# Nanobody mutations against an integrase DNA-binding domain

The target is an integrase DNA-binding domain-containing protein from Alphaproteobacteria.

Target sequence: MSLTTLKVRHAKPGRHADAHGLYLHVRESGARSWVLRIQHRGSRRDFGLGPVHEVSLAETRALAAELRKQVRTGLEPQRERPGRRRSAPTFESVARDC

Starting nanobody, numbered sequentially rather than by an antibody scheme: DVQLVESGGGLVQPGGSLRLSCAASGDISRILLMGWYRQAPGKQRELVATILKFGDTMYADSVKGRFTISRDNAKNTVYLQMNSLRPEDTAVYYCNAFTITRGGEETDYWGQGTLVTVSS

This is the structural model for those sequences.
Amino acid sequence: MSLTTLKVRHAKPGRHADAHGLYLHVRESGARSWVLRIQHRGSRRDFGLGPVHEVSLAETRALAAELRKQVRTGLEPQRERPGRRRSAPTFESVARDC
Amino acid sequence: DVQLVESGGGLVQPGGSLRLSCAASGDISRILLMGWYRQAPGKQRELVATILKFGDTMYADSVKGRFTISRDNAKNTVYLQMNSLRPEDTAVYYCNAFTITRGGEETDYWGQGTLVTVSS
Repeated sequence: MSLTTLKVRHAKPGRHADAHGLYLHVRESGARSWVLRIQHRGSRRDFGLGPVHEVSLAETRALAAELRKQVRTGLEPQRERPGRRRSAPTFESVARDC
Repeated sequence: DVQLVESGGGLVQPGGSLRLSCAASGDISRILLMGWYRQAPGKQRELVATILKFGDTMYADSVKGRFTISRDNAKNTVYLQMNSLRPEDTAVYYCNAFTITRGGEETDYWGQGTLVTVSS
């Protein structure tokens, strides 16, 4: 179940899932923060993404997506050839003209 | 806009150490994470280390235990401490800042790069 801004404001202490390992952690003190849980190669890691009052739901969703991308690309050996630049469109544009 | 300036690159022998700095200026309140990438000649740019605004870090397997990313918030500067350097660490190192607008648009900012050469 996705979070809403209303749920973020009013949720009781505990963990409240958004999507793709992102959740709101509400402490017994009432402190509210974002956590991203990533499972990668059988290991689980939790990343603190900041307090709700500094990072909005929209911001934390975008940050979580970027972090998941970094884990996927930065932690796995790249089998891609170095001669293929990270920017594939330039190579594909040239190939298309040929 | 965000401006990033790297420094600290140079020539060092295998087993040596260097500390890279990345000073951030401009609209820095929107930075949610910063990182170091590197690009060796003929290779794609690769992520080396990431530090989140609120302190968590992540490292590529090839540098774990040798490199440490850190931040000095008072100076708006991110560091990469590189120990036990090897010839394969030779590359141009780039600082990156990941920002998000309130509308959810992602923007990356890059520094100019600083060259690290590890050779006898």

All structures and binding effects here are computed, and none has been tested experimentally.

## Asp56 to Leu, Tyr59 to Asn

Do these CDR2 mutations make association less stable? No, predicted stability is about the same, so the starting design remains the template, the best so far. Leu56 still rests on target Phe47 but loses aspartate's hydrogen bond to the target's Gly48 backbone. As the binder shifts, Asn59 makes a backbone hydrogen bond with target Glu76, perhaps compensating.

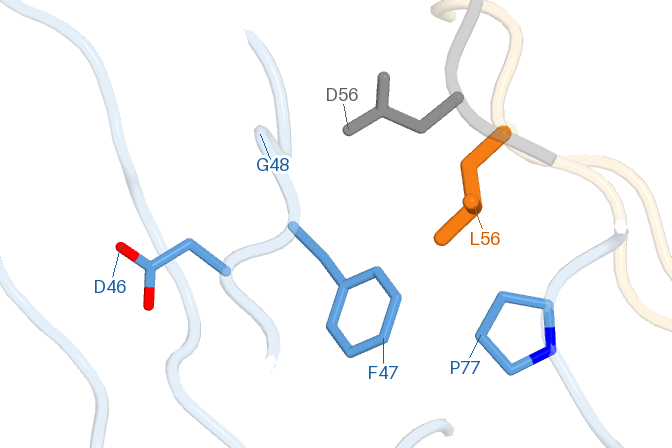
Asp56 to Leu near target Phe47 and Gly48, with the old side chain gray, the new one orange and target residues blue. Throughout, dashed lines are the polar contacts of just the one model drawn; the text follows the consensus of the predictions, so the two can differ.

## Leu52 to Tyr, Tyr59 to Gly

What outcome is expected relative to the template? Binding is likely impaired, and the template stays. Leu52 packs between target Phe47 and Leu67. The larger tyrosine leaves Phe47 for the helix, hydrogen-bonding to target Gln70. Gly59 gains a backbone bond to target Glu76, but binder Asp56 loses its bond to the strand, suggesting a poorer fit.

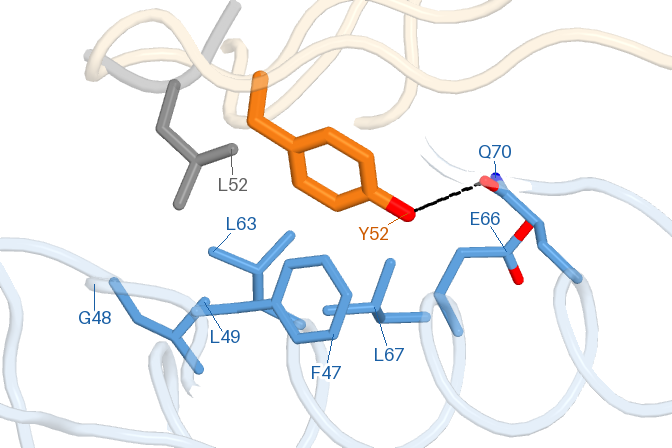
Leu52 to Tyr near target Phe47, Leu67 and Gln70.

## Leu33 to Val, Leu52 to Pro, Phe98 to Tyr

How is binding affected? Very negatively, the prediction says, and the template stays. All three original side chains, one from each CDR, touch the target's hydrophobic patch around Leu63 and Leu67. The variant cannot be placed reliably, so contacts offer no explanation, though proline might distort CDR2.

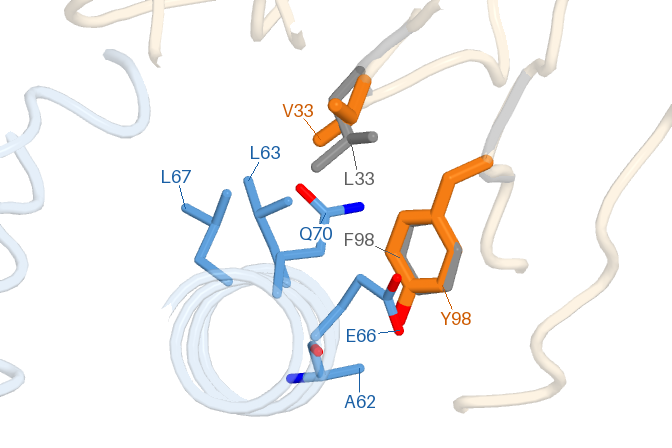
Phe98 to Tyr and Leu33 to Val, laid onto the earlier pose near target Leu63, Glu66 and Leu67.

## Phe54 to Tyr, Asp108 to Tyr

Does this pair weaken association? No, it is predicted to become more stable, and the variant becomes the template. Tyr54 keeps phenylalanine's packing on target Leu49, Gly50, Pro51 and Val55, and adds a hydrogen bond to target Glu54. In CDR3, Tyr108 replaces an unengaged aspartate, hydrogen-bonding to target Glu66 and lying against Pro77. Either new hydroxyl could be helping.

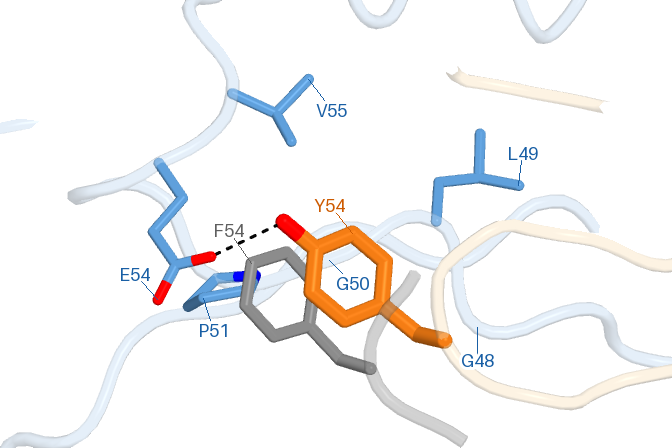
Phe54 to Tyr beside target Gly50, Pro51, Glu54 and Val55.

## Leu32 to Ile, Phe98 to Arg, Ile100 to Leu

What should we expect against the new template? Binding is likely much impaired, and the mutations are dropped. Ile32 and Leu100 keep their predecessors' partners. Arg98 forms a salt bridge with target Glu66 but gives up the ring's packing on Ala62 and Leu63, while binder Leu33 also leaves the helix. A charge pair seems a poor exchange for this hydrophobic cover.

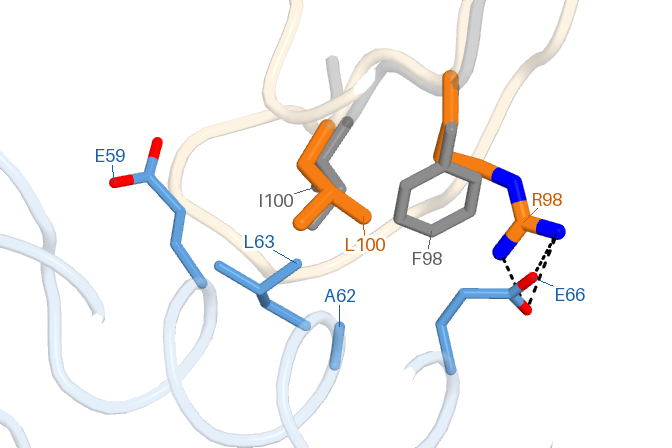
Phe98 to Arg and Ile100 to Leu near target Glu59, Leu63 and Glu66, with the old binder laid onto the new pose.

## Asp56 to Ala, Phe98 to Ala

How do two alanines affect binding? Negatively, by prediction, so the template stands. Ala56 only grazes target Phe47 and lacks the hydrogen bond to Gly48, while Ala98 no longer reaches the helix. Truncation probably leaves both surfaces poorly covered.

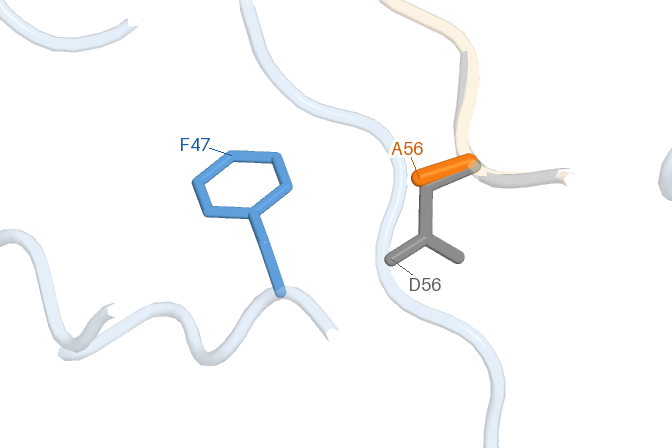
Asp56 to Ala beside target Phe47, with the old binder laid onto the new pose.

## Asp56 to Tyr, Phe98 to Tyr

Do two tyrosines make association less stable? Yes, in the model, and neither is kept. Tyr98 still covers target Leu63 and Glu66 and hydrogen-bonds to the Ala62 backbone. Tyr56 packs against target Phe47, Gly48 and Pro82 but loses aspartate's hydrogen bond. Binder Met58 slips off target Val71, so added bulk may unsettle CDR2.

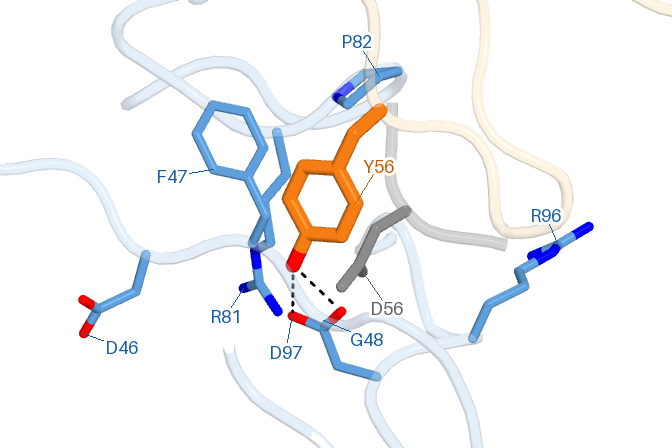
Asp56 to Tyr near target Phe47, Gly48 and Pro82.

## Leu52 to Ser, Ile100 to Arg

What is the expected outcome here? Binding is likely impaired, leaving the template unchanged. Small, polar Ser52 abandons target Phe47 and Leu67. Arg100 trades contact with target Ala62 for Ala58 and lies against Glu59 without forming a salt bridge. Lost hydrophobic packing is a plausible cause.

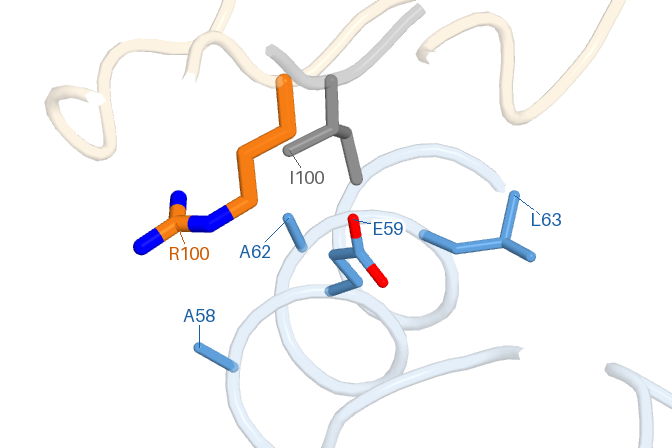
Ile100 to Arg near target Ala58, Glu59 and Ala62.

## Phe98 to Tyr, Gly104 to Leu

How does this CDR3 pair affect binding? Positively, by prediction, and it enters the template. Tyr98 keeps the ring on target Leu63 and Glu66. Leu104 packs against target Ala58 and Glu59, where glycine had no lasting contact. Extended helix coverage may explain the gain, although neither mutation is tested alone.

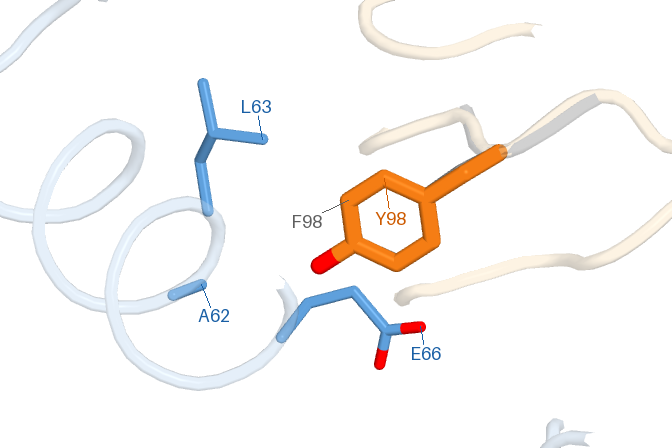
Phe98 to Tyr near target Ala62, Leu63 and Glu66, with the old binder laid onto the new pose.

## Tyr54 to Leu, Thr57 to Asp, Glu105 to Met

Do these mutations destabilize association? Yes, it is predicted to weaken, and the template stays. Leu54 touches only target Gly48, losing the ring's packing and its hydrogen bond to Glu54. Asp57 loses threonine's backbone bond to target Arg45, and Met105 finds no partner. The CDR2 losses probably matter more, since binder Glu105 was hardly engaged.

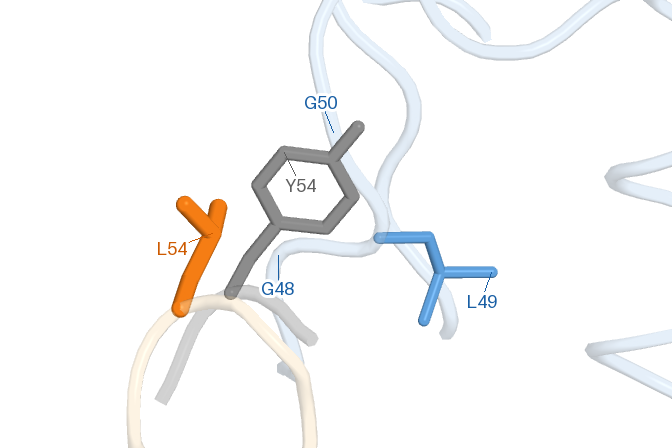
Tyr54 to Leu near target Gly48, Leu49 and Gly50, with the old binder laid onto the new pose.

## Tyr54 to Ala, Tyr98 to Phe, Ile100 to Ala

How should this variant compare with the template? Binding is likely impaired, so it is set aside. Ala54 merely brushes the strand that tyrosine covered. Phe98 trades target Leu63 for Ala62, and Ala100 retains target Glu59. The missing ring at binder position 54 is a plausible cause, though not an isolated one.

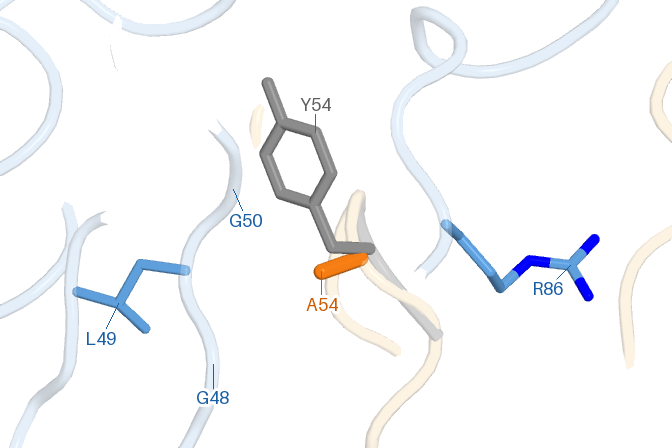
Tyr54 to Ala near target Gly48, Leu49 and Gly50, with the old binder laid onto the new pose.

## Tyr54 to Phe, Glu106 to Thr, Tyr108 to Asp

How is binding affected? The predicted effect is strongly negative, and the template holds. Phe54 preserves the packing but cannot hydrogen-bond to target Glu54. Asp108 loses target Glu66 and Pro77, and the binder's framework lets go of target Glu76. Thr106 removes a negative charge near target Glu66, evidently without offsetting these losses.

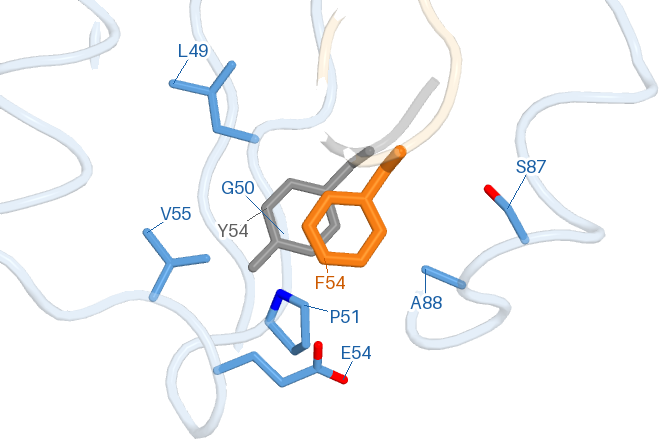
Tyr54 to Phe near target Pro51 and Glu54, with the old binder laid onto the new pose.

## Leu32 to Tyr, Thr107 to Tyr, Tyr108 to Asp

Does this trio make association less stable? No, it is predicted to become more stable, giving a new template. In CDR1, Tyr32 keeps target Leu63 and also reaches Val55. Tyr107 packs on target Arg81 and Gly83, whereas threonine touched Arg84. Asp108 loses tyrosine's hydrogen bond and sits near like-charged target Glu66, but now forms a salt bridge with Arg79. The same aspartate found no partner in the previous trial, so its value appears to depend on neighbors and pose.

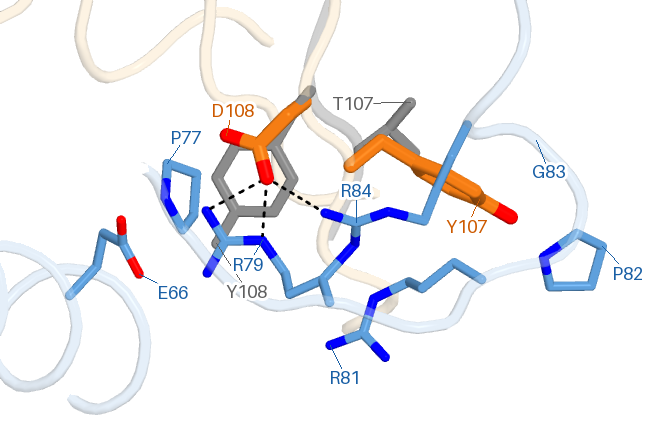
Tyr108 to Asp and Thr107 to Tyr near target Glu66, Arg79, Arg81 and Gly83.

## Tyr98 to His, Asp108 to Ile

What is expected relative to this template? Binding is likely much impaired, and both mutations are dropped. The smaller, more polar His98 keeps target Glu66 but loses Leu63 and Arg79. Uncharged Ile108 forfeits the salt bridge to that arginine. Together they probably loosen CDR3's hold on both helix and loop.

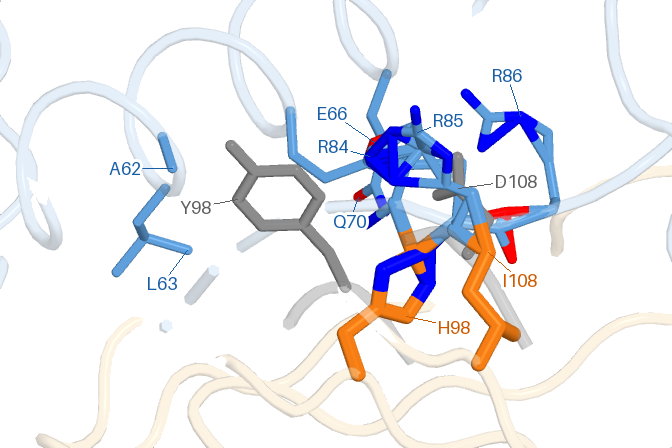
Asp108 to Ile and Tyr98 to His, shown with target Leu63, Glu66 and Arg85.

## Thr50 to Ala, Tyr54 to Asp

How does this CDR2 pair affect binding? Very negatively, by prediction, and the template stays. No dependable pose emerges, so explanations are tentative. Ala50 lacks a hydroxyl for bonding to target Gln70, and Asp54 would replace a packed ring with a negative charge beside target Glu54.

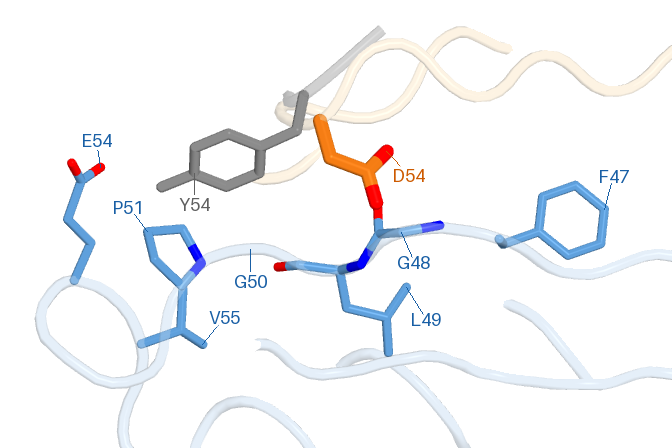
Tyr54 to Asp, laid onto the earlier pose near target Pro51, Glu54 and Val55.

## Tyr54 to His, Asp56 to Val

Is association less stable with these mutations? Yes, according to the model, so neither is kept. His54 preserves the hydrogen bond to target Glu54 but loses Leu49 and Val55. Val56 touches target Phe47 without bonding to Gly48. A polar contact at position 54 may need a larger ring's packing alongside it.

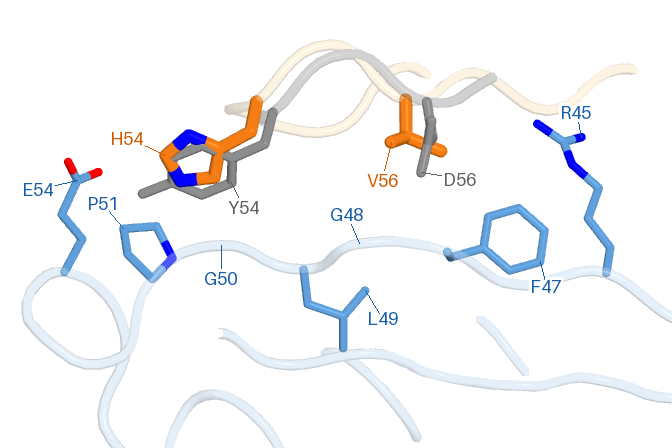
Tyr54 to His and Asp56 to Val near target Phe47, Gly48, Pro51 and Glu54.

## Tyr54 to Leu, Leu104 to Arg, Glu106 to Asp

What outcome should we expect? Binding is likely much impaired, and the template remains. Leu54 again touches only target Gly48, and Arg104 loses target Glu59 despite their opposite charges. Asp106 drops glutamate's salt bridges to target Arg79 and Arg81, perhaps because it is shorter.

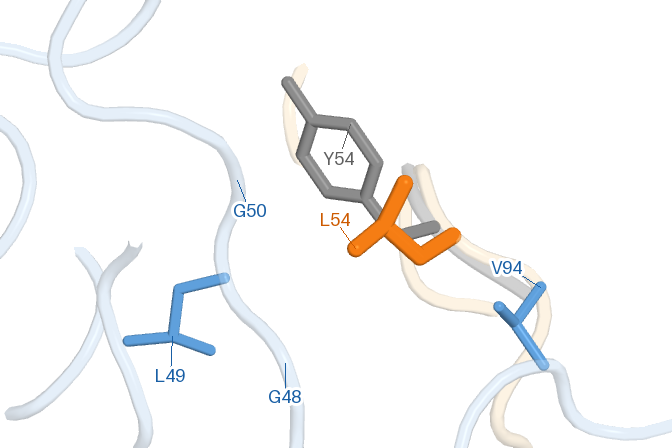
Tyr54 to Leu near target Gly48, Leu49 and Gly50, with the old binder laid onto the new pose.

## Leu52 to Ile, Tyr109 to Leu

How is binding affected? Hardly at all, by prediction, so the template is retained. Ile52 packs on target Phe47 and Leu67 just as leucine does, suggesting that similar size and hydrophobicity suffice. Binder Tyr109 only skims target Gly83, leaving little for Leu109 to lose.

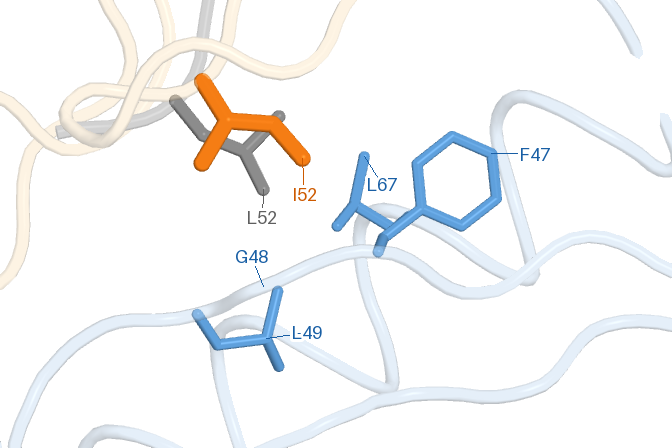
Leu52 to Ile beside target Phe47 and Leu67.

## Tyr98 to Ala, Tyr109 to Arg

Do these CDR3 mutations weaken association? Yes, it is predicted to become far less stable, and the template stays. Ala98 loses target Leu63, Glu66 and Arg79, while Arg109 finds no partner. As the pose shifts, binder Tyr37 loses its hydrogen bond to target Gln70. Removing the ring at position 98 probably does most of the damage, since position 109 contributed little contact.

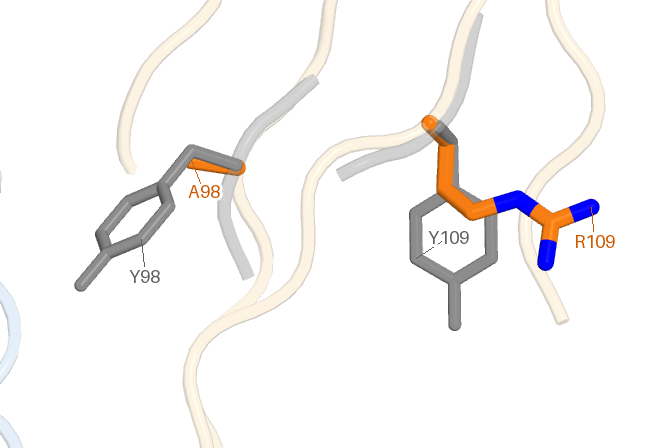
Tyr98 to Ala and Tyr109 to Arg, with the old binder laid onto the new pose and no target residue near enough to draw.

## What the predictions favor

The best design carries Leu32 to Tyr, Phe54 to Tyr, Phe98 to Tyr, Gly104 to Leu and Thr107 to Tyr, with position 108 back at aspartate. It is predicted to bind far better than the start, with a confidently modeled interface.

Final nanobody: DVQLVESGGGLVQPGGSLRLSCAASGDISRIYLMGWYRQAPGKQRELVATILKYGDTMYADSVKGRFTISRDNAKNTVYLQMNSLRPEDTAVYYCNAYTITRGLEEYDYWGQGTLVTVSS

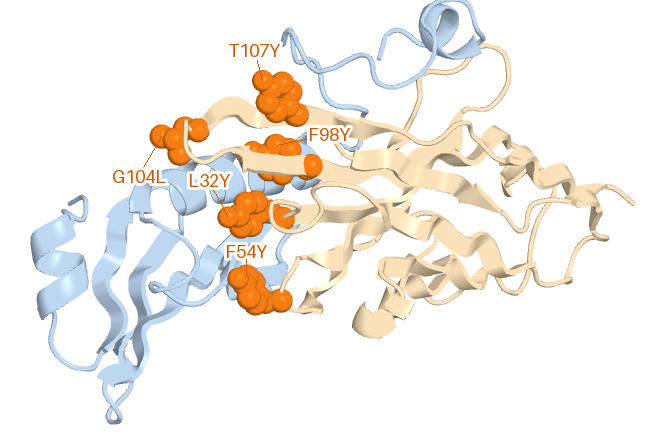
The final complex, with the target pale blue, the binder pale orange and side chains that differ from the start as orange spheres.

The predictions favor hydrophobic cover of the target helix from Ala58 to Val71, supplied by binder Tyr32, Leu33, Met58, Ile100, Leu104 and a large aromatic ring at 98. Binder position 52 suits leucine or isoleucine between target Phe47 and Leu67. Position 54 suits tyrosine, which both packs around target Pro51 and hydrogen-bonds to Glu54.

Polar contacts complete the modeled interface. Binder Tyr37 and Thr50 bond to target Gln70, and binder Asp56 to the target's Gly48 backbone, although one variant tolerates leucine there. Binder Glu106 and Asp108 pair with the target's Arg79 and Arg81 loop, where binder Tyr107 also packs.

Because mutations come in groups, individual contributions remain inferences. Still, the predictions argue against shrinking the rings at binder positions 54 and 98, putting serine, proline or tyrosine at 52, or replacing hydrophobic helix contacts with arginine, even beside a target glutamate.